The binder covers a patch of β-strands and adjoining loops on flagellar assembly factor FliW from Verrucomicrobiota. Aromatic and aliphatic side chains make up much of this surface, with polar and charged groups among them.

The target sequence: MKVLAETLPEPADTREPPLPARLELPAGLVGFPDHRHAELFHFPGQLPFRWLRVQGPAPLHFVVIEPGGLVPGYTPELFDEDAAAIGLSSPGEALVLNIVTVSRTEPATATVNLVGPLVVNRRTGVARQVVLSNHNHYSARHPFVTAAS

The starting design, a helical minibinder of 79 residues: QSSISEEVEKGHEFLNELVENRDNYSLDELRDMLKEAFKNNKEFLESAIEFLEILLIFRDYIEKKYGEEKEEEEEEEER

Predicted complex (target, then binder):
């Protein structure tokens, strides 16, 4: 399933239906089992990057992207257990979001976790951070944008 | 969505302003401006610094890629 077609910055995401703004994380995040609700949002001029605010004992914040054209050839495959836990009836219901961080390399790079995406049922807003069944093809710190690598 | 606090919305507007003015400041200066503006919101600040850097890296990538293409098109159209 192709998730993201174009990566140029835009003032707002105009897709219909819109991405779910409120997410439920019944298993929390990896390492944060009590962080079970999240908000997904973006601001004009910041796409393709989105803000994920995860509620819990202390809120967590993450920068996420849909991989789309920024990570060409990314074909995440889920274990059946994860697909069932998310309630996916078809691949088209899956929204894949990857966490972005900055690595302290020279030059600094933005990296994306391709091994452990957040997978969202876009119909229900139920989500899980998973380890892909095909994780061996991917890096947890994939540099996708660098100044001059 | 409109459920996000006005403080968070204004924080992201400020991030965009810093990115737009990056050529006038060093990265350290931009980080310091963000730290001062949100010193009373440590939860937001820690993630916002990383987001600032991501936006700066991506903006440079986009400007390099599309700036070169635009200059080539303008030269061809003039002649």
């Amino acid at each position: 399933m192709k998730v993201l077609a174009e990566t140029l910055p835009e003032p707002a995401d105009t897709r219909e239906p819109p991405l779910p703004a409120r997410l439920e994380l019944p298993a929390g995040l990896v390492g944060f089992p009590d962080h079970r609700h999240a908000e997904l949002f973006h601001f004009p001029g910041q796409l393709p990057f989105r803000w994920l605010r995860v509620q819990g004992p202390a809120p967590l914040h993450f920068v996420v992207i849909e991989p789309g054209g920024l990570v060409p050839g990314y074909t995440p495959e889920l274990f059946d257990e994860d697909a069932a836990a998310i309630g996916l009836s078809s691949p088209g219901e899956a929204l894949v979001l990857n966490i972005v961080t900055v690595s302290r390399t020279e030059p600094a790079t933005a990296t994306v976790n391709l091994v452990g995406p957040l997978v969202v049922n876009r119909r229900t807003g139920v989500a899980r951070q998973v380890v892909l069944s095909n994780h061996n093809h991917y890096s947890a710190r994939h540099p996708f944008v660098t100044a001059a690598s | 969505q409109s459920s996000i606090s006005e403080e968070v919305e204004k924080g992201h507007e400020f991030l965009n302003e810093l990115v737009e003015n990056r050529d006038n400041y060093s990265l350290d200066e931009l980080r310091d401006m963000l730290k001062e503006a949100f010193k009373n919101n440590k939860e937001f600040l820690e993630s916002a610094i990383e987001f600032l850097e991501i936006l700066l890296i991506f903006r440079d990538y986009i400007e390099k890629k599309y700036g070169e293409e635009k200059e080539e098109e303008e030269e061809e159209e003039e002649r």

Helix 1 of the binder lies against target F41, F43 and Q46, while helix 3 crosses target F49, W51, V63, V100 and V102. All structures and binding effects described here come from computation, not measurement. Each trial mutates the baseline, the best design up to that point, and is compared with it.

## Trial 1: V8L and E50K

Binder V8 rests on target F41. Binder E50 lies against target T101 and V102 and hydrogen-bonds to the V102 backbone. The predicted verdict on this variant is an impaired binder, and the baseline stays.

The leucine still meets F41, but the lysine only grazes V102, and binder E43 leaves target P59. The loosened helix 3 contacts may be responsible, though neither mutation is tested alone.

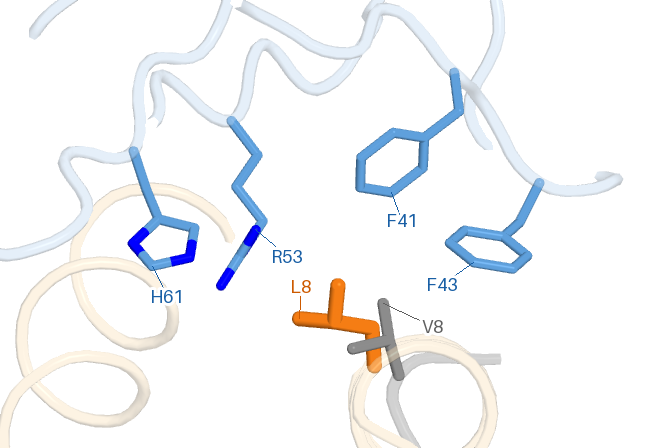
V8L beside target F41, F43, R53 and H61, with the old side chain in gray, the new one in orange and target residues in blue. In every panel, a dashed line is a polar contact in that particular model; a bond that most other predictions lack is treated as absent in the text.

## Trial 2: A48D and F51W

In helix 3, binder A48 just brushes target W51, and binder F51 sits among target Q46, F49, W51 and V63. When these mutations are applied, contact with the target should weaken sharply, so both are dropped.

The variant cannot be placed on the target with confidence. A carboxylate beside a nonpolar surface and a larger ring in an occupied space are both plausible causes.

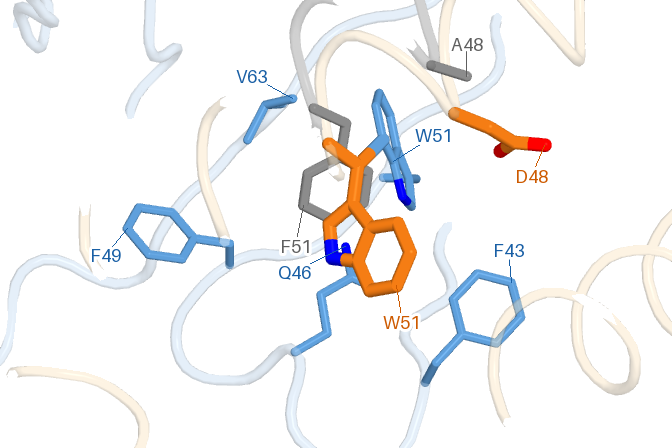
F51W and A48D with target F43, Q46, F49, W51 and V63.

## Trial 3: H12M and E43Q

Binder H12, in helix 1, touches target F43, Q46 and W51 and hydrogen-bonds to Q46. Binder E43, in helix 3, leans on target P59. The pair is expected to leave affinity about intact, and the baseline is unchanged.

The methionine keeps F43 and W51 but gives up Q46. The glutamine bonds to the P59 backbone, while binder S47 loses its bond to the backbone of target H61. Gains and losses may cancel.

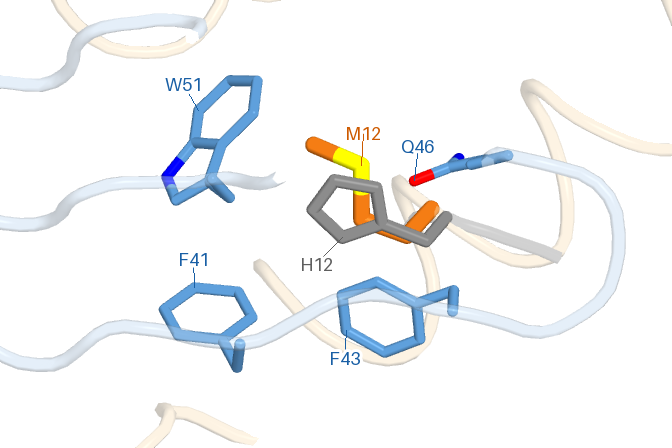
H12M with target F41, F43, Q46 and W51.

## Trial 4: H12A and F51M

Binder H12 and F51 approach target Q46 and W51 from different helices. As a result of these mutations, predicted affinity increases, and both enter the baseline.

The alanine touches target F43 and bonds to Q46 through its backbone. The methionine retains target F49, W51 and V63. Binder L15, F44 and I57 now reach target W51, H61 and V102 respectively, although binder S47 leaves W51. A smaller side chain and a more flexible one may together let the helices settle closer.

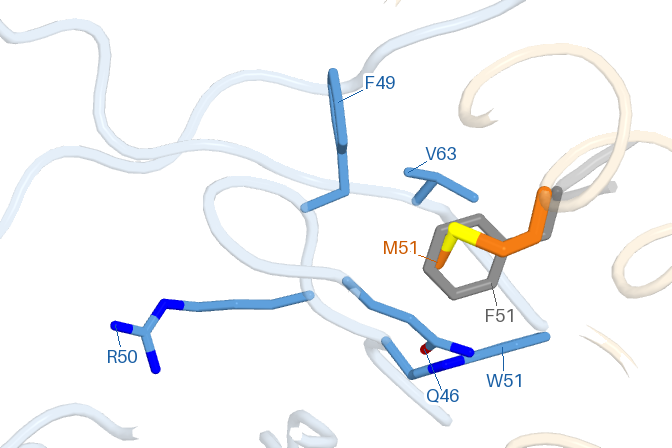
F51M with target Q46, F49, R50, W51 and V63.

## Trial 5: L15H and I54A

Binder L15 lies on target W51, and binder I54, in helix 3, nestles among target F49, V63, V100 and V102. With these mutations, the binder is predicted to grip far worse, and neither is kept.

No reliable bound arrangement emerges. Alanine probably leaves a hydrophobic hollow unfilled, while histidine brings polarity to a nonpolar contact. Either could be costly.

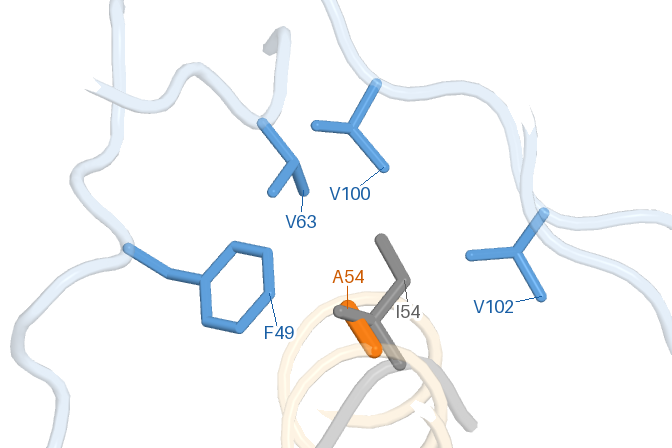
I54A with target F49, V63, V100 and V102.

## Trial 6: E43Y and A48I

Binder E43 contacts target P59, and binder A48 scarcely reaches target W51. The computed verdict is a roughly equivalent binder, so the baseline stands.

The tyrosine shifts to target A58, the isoleucine meets W51, and binder N16 settles against target Q46. However, binder I57 parts from target V102. The added bulk seems to redistribute packing without improving it.

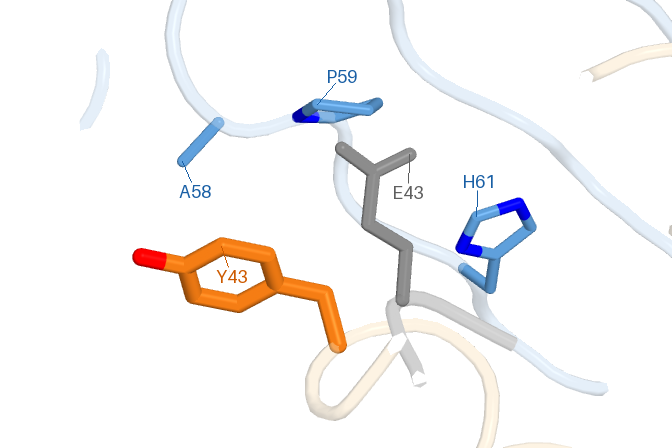
E43Y with target A58, P59 and H61.

## Trial 7: S47G and E50N

Binder S47 sits against target H61. One helical turn away, binder E50 touches target T101 and V102 and bonds to the V102 backbone. When both mutations are applied, binding should strengthen, and the variant becomes the baseline.

The glycine only skims target W51 and H61, as the asparagine does V63, V100 and V102, so the contacts do not explain the gain. The glutamate's hydrogen bond appears dispensable, which makes its loss alone a poor explanation for trial 1.

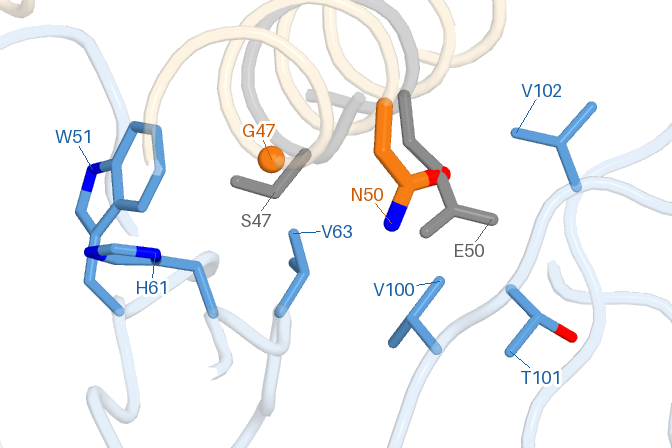
E50N and S47G with target W51, H61, V63, V100, T101 and V102.

## Trial 8: I54F and L55S

Binder I54 occupies the hollow between target F49, V63, V100 and V102, and its neighbor L55 touches target Q46. These mutations are expected to lower affinity greatly and are discarded.

The binder's position becomes uncertain. A rigid ring may be too large for the hollow, and serine removes nonpolar surface next to it. Read with trial 5, this suggests a narrow size preference at binder position 54, although both trials carry a second mutation.

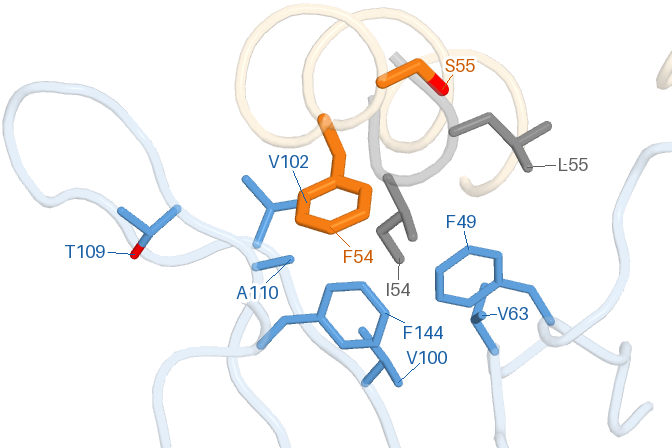
I54F and L55S, laid onto the earlier design's pose, with target F49, V63, V100, V102, T109, A110 and F144.

## Trial 9: N16Q and F44I

Binder N16, in helix 1, hydrogen-bonds to target Q46 and the backbone of target P44. Binder F44, in helix 3, lies against target W51 and H61. As a result of the pair, modelled affinity decreases, and the baseline is retained.

The longer glutamine bonds to the backbone of target G45 instead, and the isoleucine keeps only H61. Binder L15 also loses W51, though binder F58 gains target L70. Displaced hydrogen bonds or poorer cover of W51 could account for the decline.

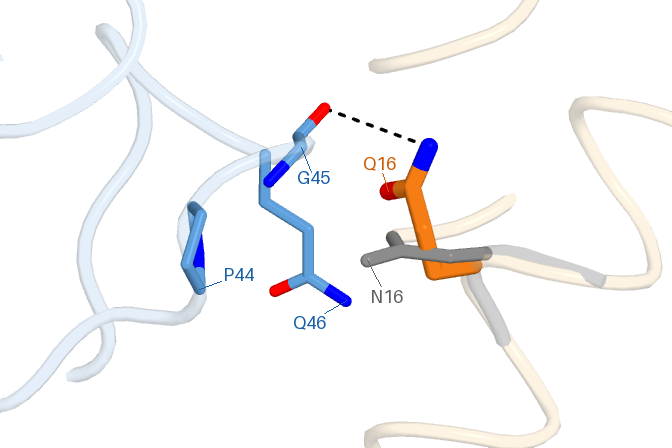
N16Q with target P44, G45 and Q46.

## Trial 10: E63Q and E69T

Binder E63 and E69 lie farther along helix 3 and make no lasting contact with the target. With these mutations, the binder is predicted to grip about the same, and they are not carried forward.

The new side chains also stay unengaged, which probably explains why removing these charges matters little.

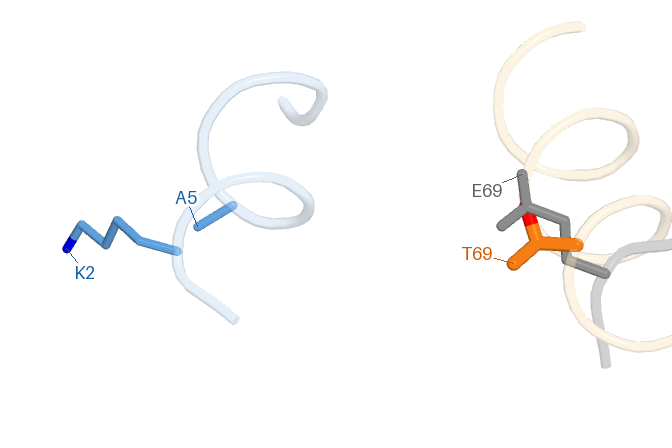
E69T with target K2 and A5.

## Trial 11: E53M and F58Y

In helix 3, binder E53 grazes target V102, and binder F58 rests on target P48, F49 and F144. The predicted verdict is an improved binder, and both mutations join the baseline.

The methionine packs against V102, a better chemical match for valine than a carboxylate. The tyrosine keeps the ring's contacts, adds target L70 and hydrogen-bonds to the backbone of target T7. Either change could supply the gain.

Elsewhere, binder E43 forms a salt bridge with target R53, and binder A12 and E13 gain target W51 and F43 respectively. Binder V8 leaves target F41, and binder F44 leaves W51.

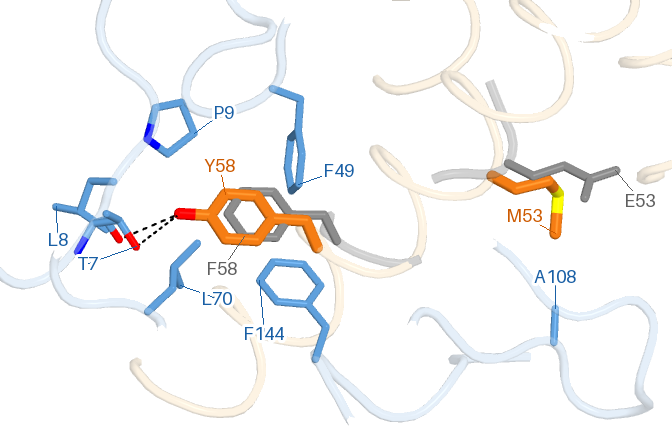
F58Y and E53M with target T7, L8, P9, F49, L70, A108 and F144.

## Trial 12: E9D and E43A

Binder E9, in helix 1, touches target F43. Binder E43 now pairs with target R53, packs against target P59 and H61, and hydrogen-bonds to H61. When both are shortened, binding should weaken, so the baseline stays.

The aspartate still reaches F43, but the alanine has no salt bridge and hardly meets P59 or H61. Among other shifts, binder S3 loses its hydrogen bond to target E39. Loss of the E43 network is the likelier cause. The replacements tolerated there in trials 3 and 6 come from baselines without the salt bridge.

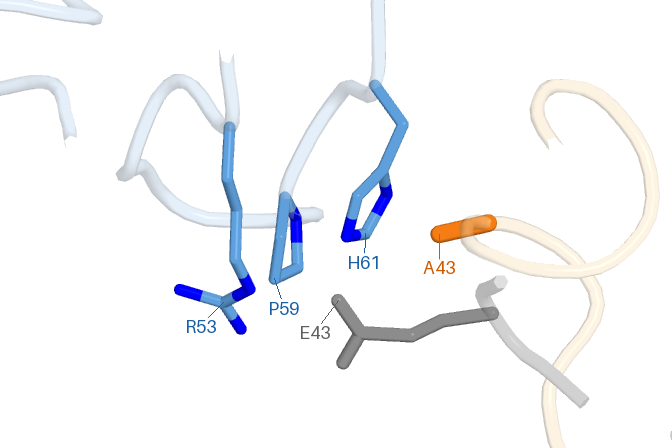
E43A with target R53, P59 and H61.

## Trial 13: V8L and F44I

In this baseline, binder V8 has no persistent partner, while binder F44 lies against target R53 and H61. The mutations are expected to lower affinity and are set aside.

The leucine reaches target F41, F43 and W51, but binder S3, I4 and A12 lose target E39, F41 and W51 respectively. The isoleucine barely meets H61. The leucine may gain its contacts at its neighbors' expense, and the missing ring may also contribute.

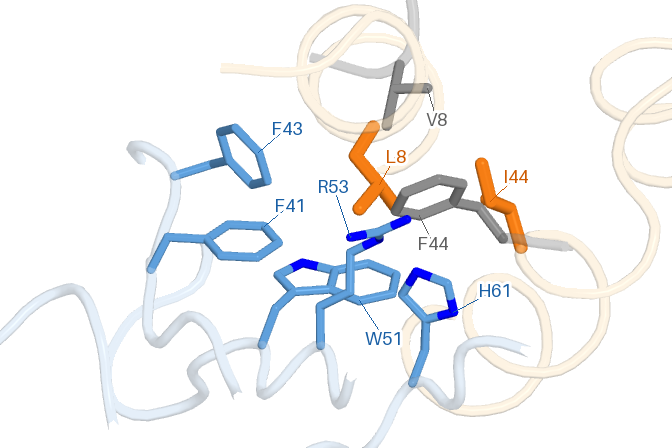
V8L and F44I with target F41, F43, W51, R53 and H61.

## Trial 14: S5D and I54T

Binder S5, in the N-terminal loop, has no stable contact, whereas binder I54 fills the hydrophobic hollow. As a result of these mutations, computed affinity decreases, and neither is adopted.

The aspartate remains free. The threonine keeps target F49 and V100 but loses V63 and V102, and contacts around helix 1 shift. Threonine is branched like isoleucine but smaller and polar, so a poorer fit in the hollow is the probable cause.

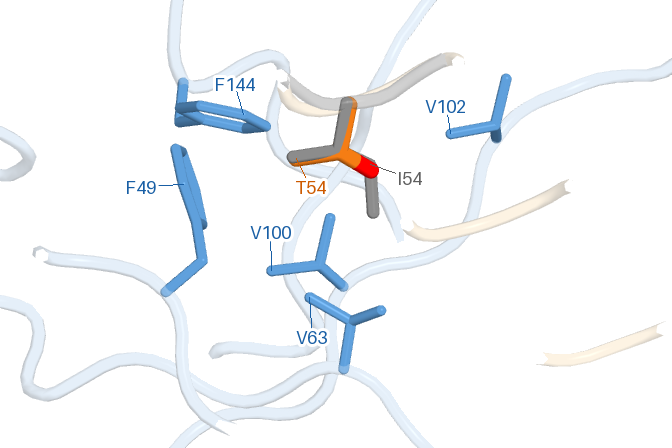
I54T with target F49, V63, V100, V102 and F144.

## Trial 15: S26T and K70A

Neither binder S26, in a loop, nor binder K70, in helix 3, steadily touches the target. With these mutations, the modelled grip is about the same, and the baseline remains.

The replacements make no lasting contacts either, consistent with positions that contribute little to recognition.

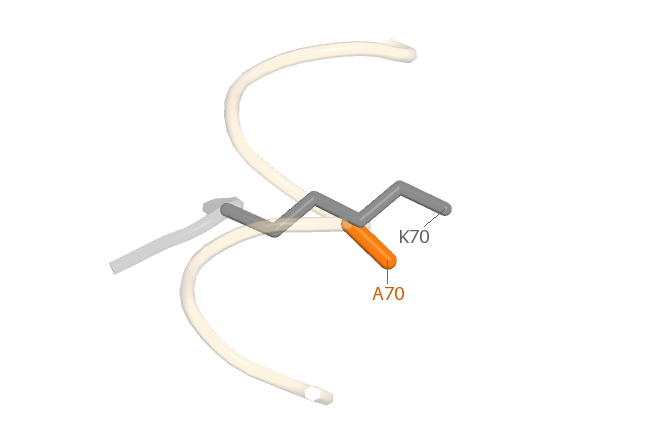
K70A, with no target residue near enough to be drawn.

## Trial 16: F44I and R79Q

Binder F44 rests on target R53 and H61, and the binder's terminal R79 has no steady partner. The predicted verdict is an impaired binder, and the mutations are dropped.

The isoleucine touches target W51 and H61 but not R53, which also loses its salt bridge to binder E43. Binder A12 and E13 lose target W51 and F43 respectively. Since the glutamine stays unengaged, F44I is the likely cause, in line with trials 9 and 13.

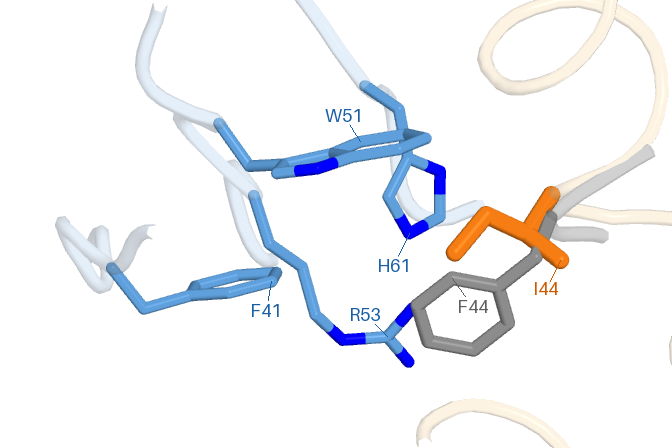
F44I with target F41, W51, R53 and H61.

## The resulting design

The best design is the baseline set in trial 11, carrying H12A, S47G, E50N, F51M, E53M and F58Y. It is predicted to bind far better than the start, and its interface is modelled with confidence.

Its sequence: QSSISEEVEKGAEFLNELVENRDNYSLDELRDMLKEAFKNNKEFLEGAINMLMILLIYRDYIEKKYGEEKEEEEEEEER

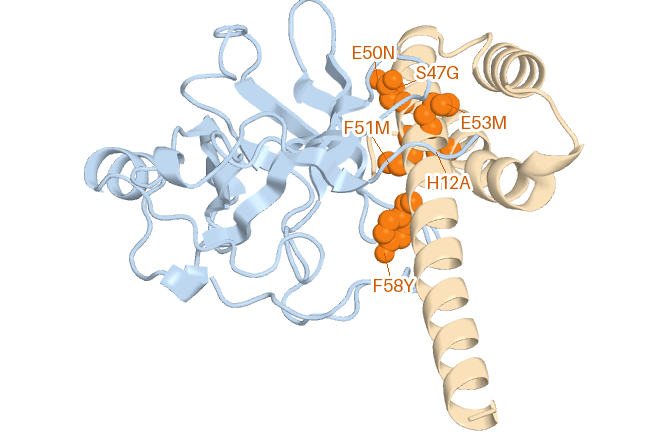
The whole final complex, with the target in pale blue, the binder in pale orange and side chains that differ from the start as orange spheres.

## What FliW wants from a binder

The predictions favor a nonpolar face on helix 3 with side chains of well-matched size. Binder I54 fits among target F49, V63, V100 and V102, with flexible binder M51 on target F49, W51 and V63, and binder M53 on V102. Binder Y58 combines aromatic packing with a hydrogen bond to the target backbone. Near target R53 and H61, the favored arrangement is an aromatic ring at binder position 44 beside a glutamate at 43.

On helix 1, the preferred design has a small residue at 12, leucine at 15 against target W51, and asparagine at 16 bonding to target P44 and Q46. Binder G47 and N50 on helix 3 are also favored, despite making little contact. Each gain comes from a pair of mutations, so individual credit remains uncertain.

The predictions most consistently disfavor isoleucine at binder position 44 and smaller, polar or bulkier residues at 54. More tentatively, they argue against leucine at 8, alanine at 43, lysine at 50, and added polarity at 15 or 48, beside target W51. The mutations tried at binder positions 26, 63, 69 and 70, outside the interface, leave predicted affinity about where it is.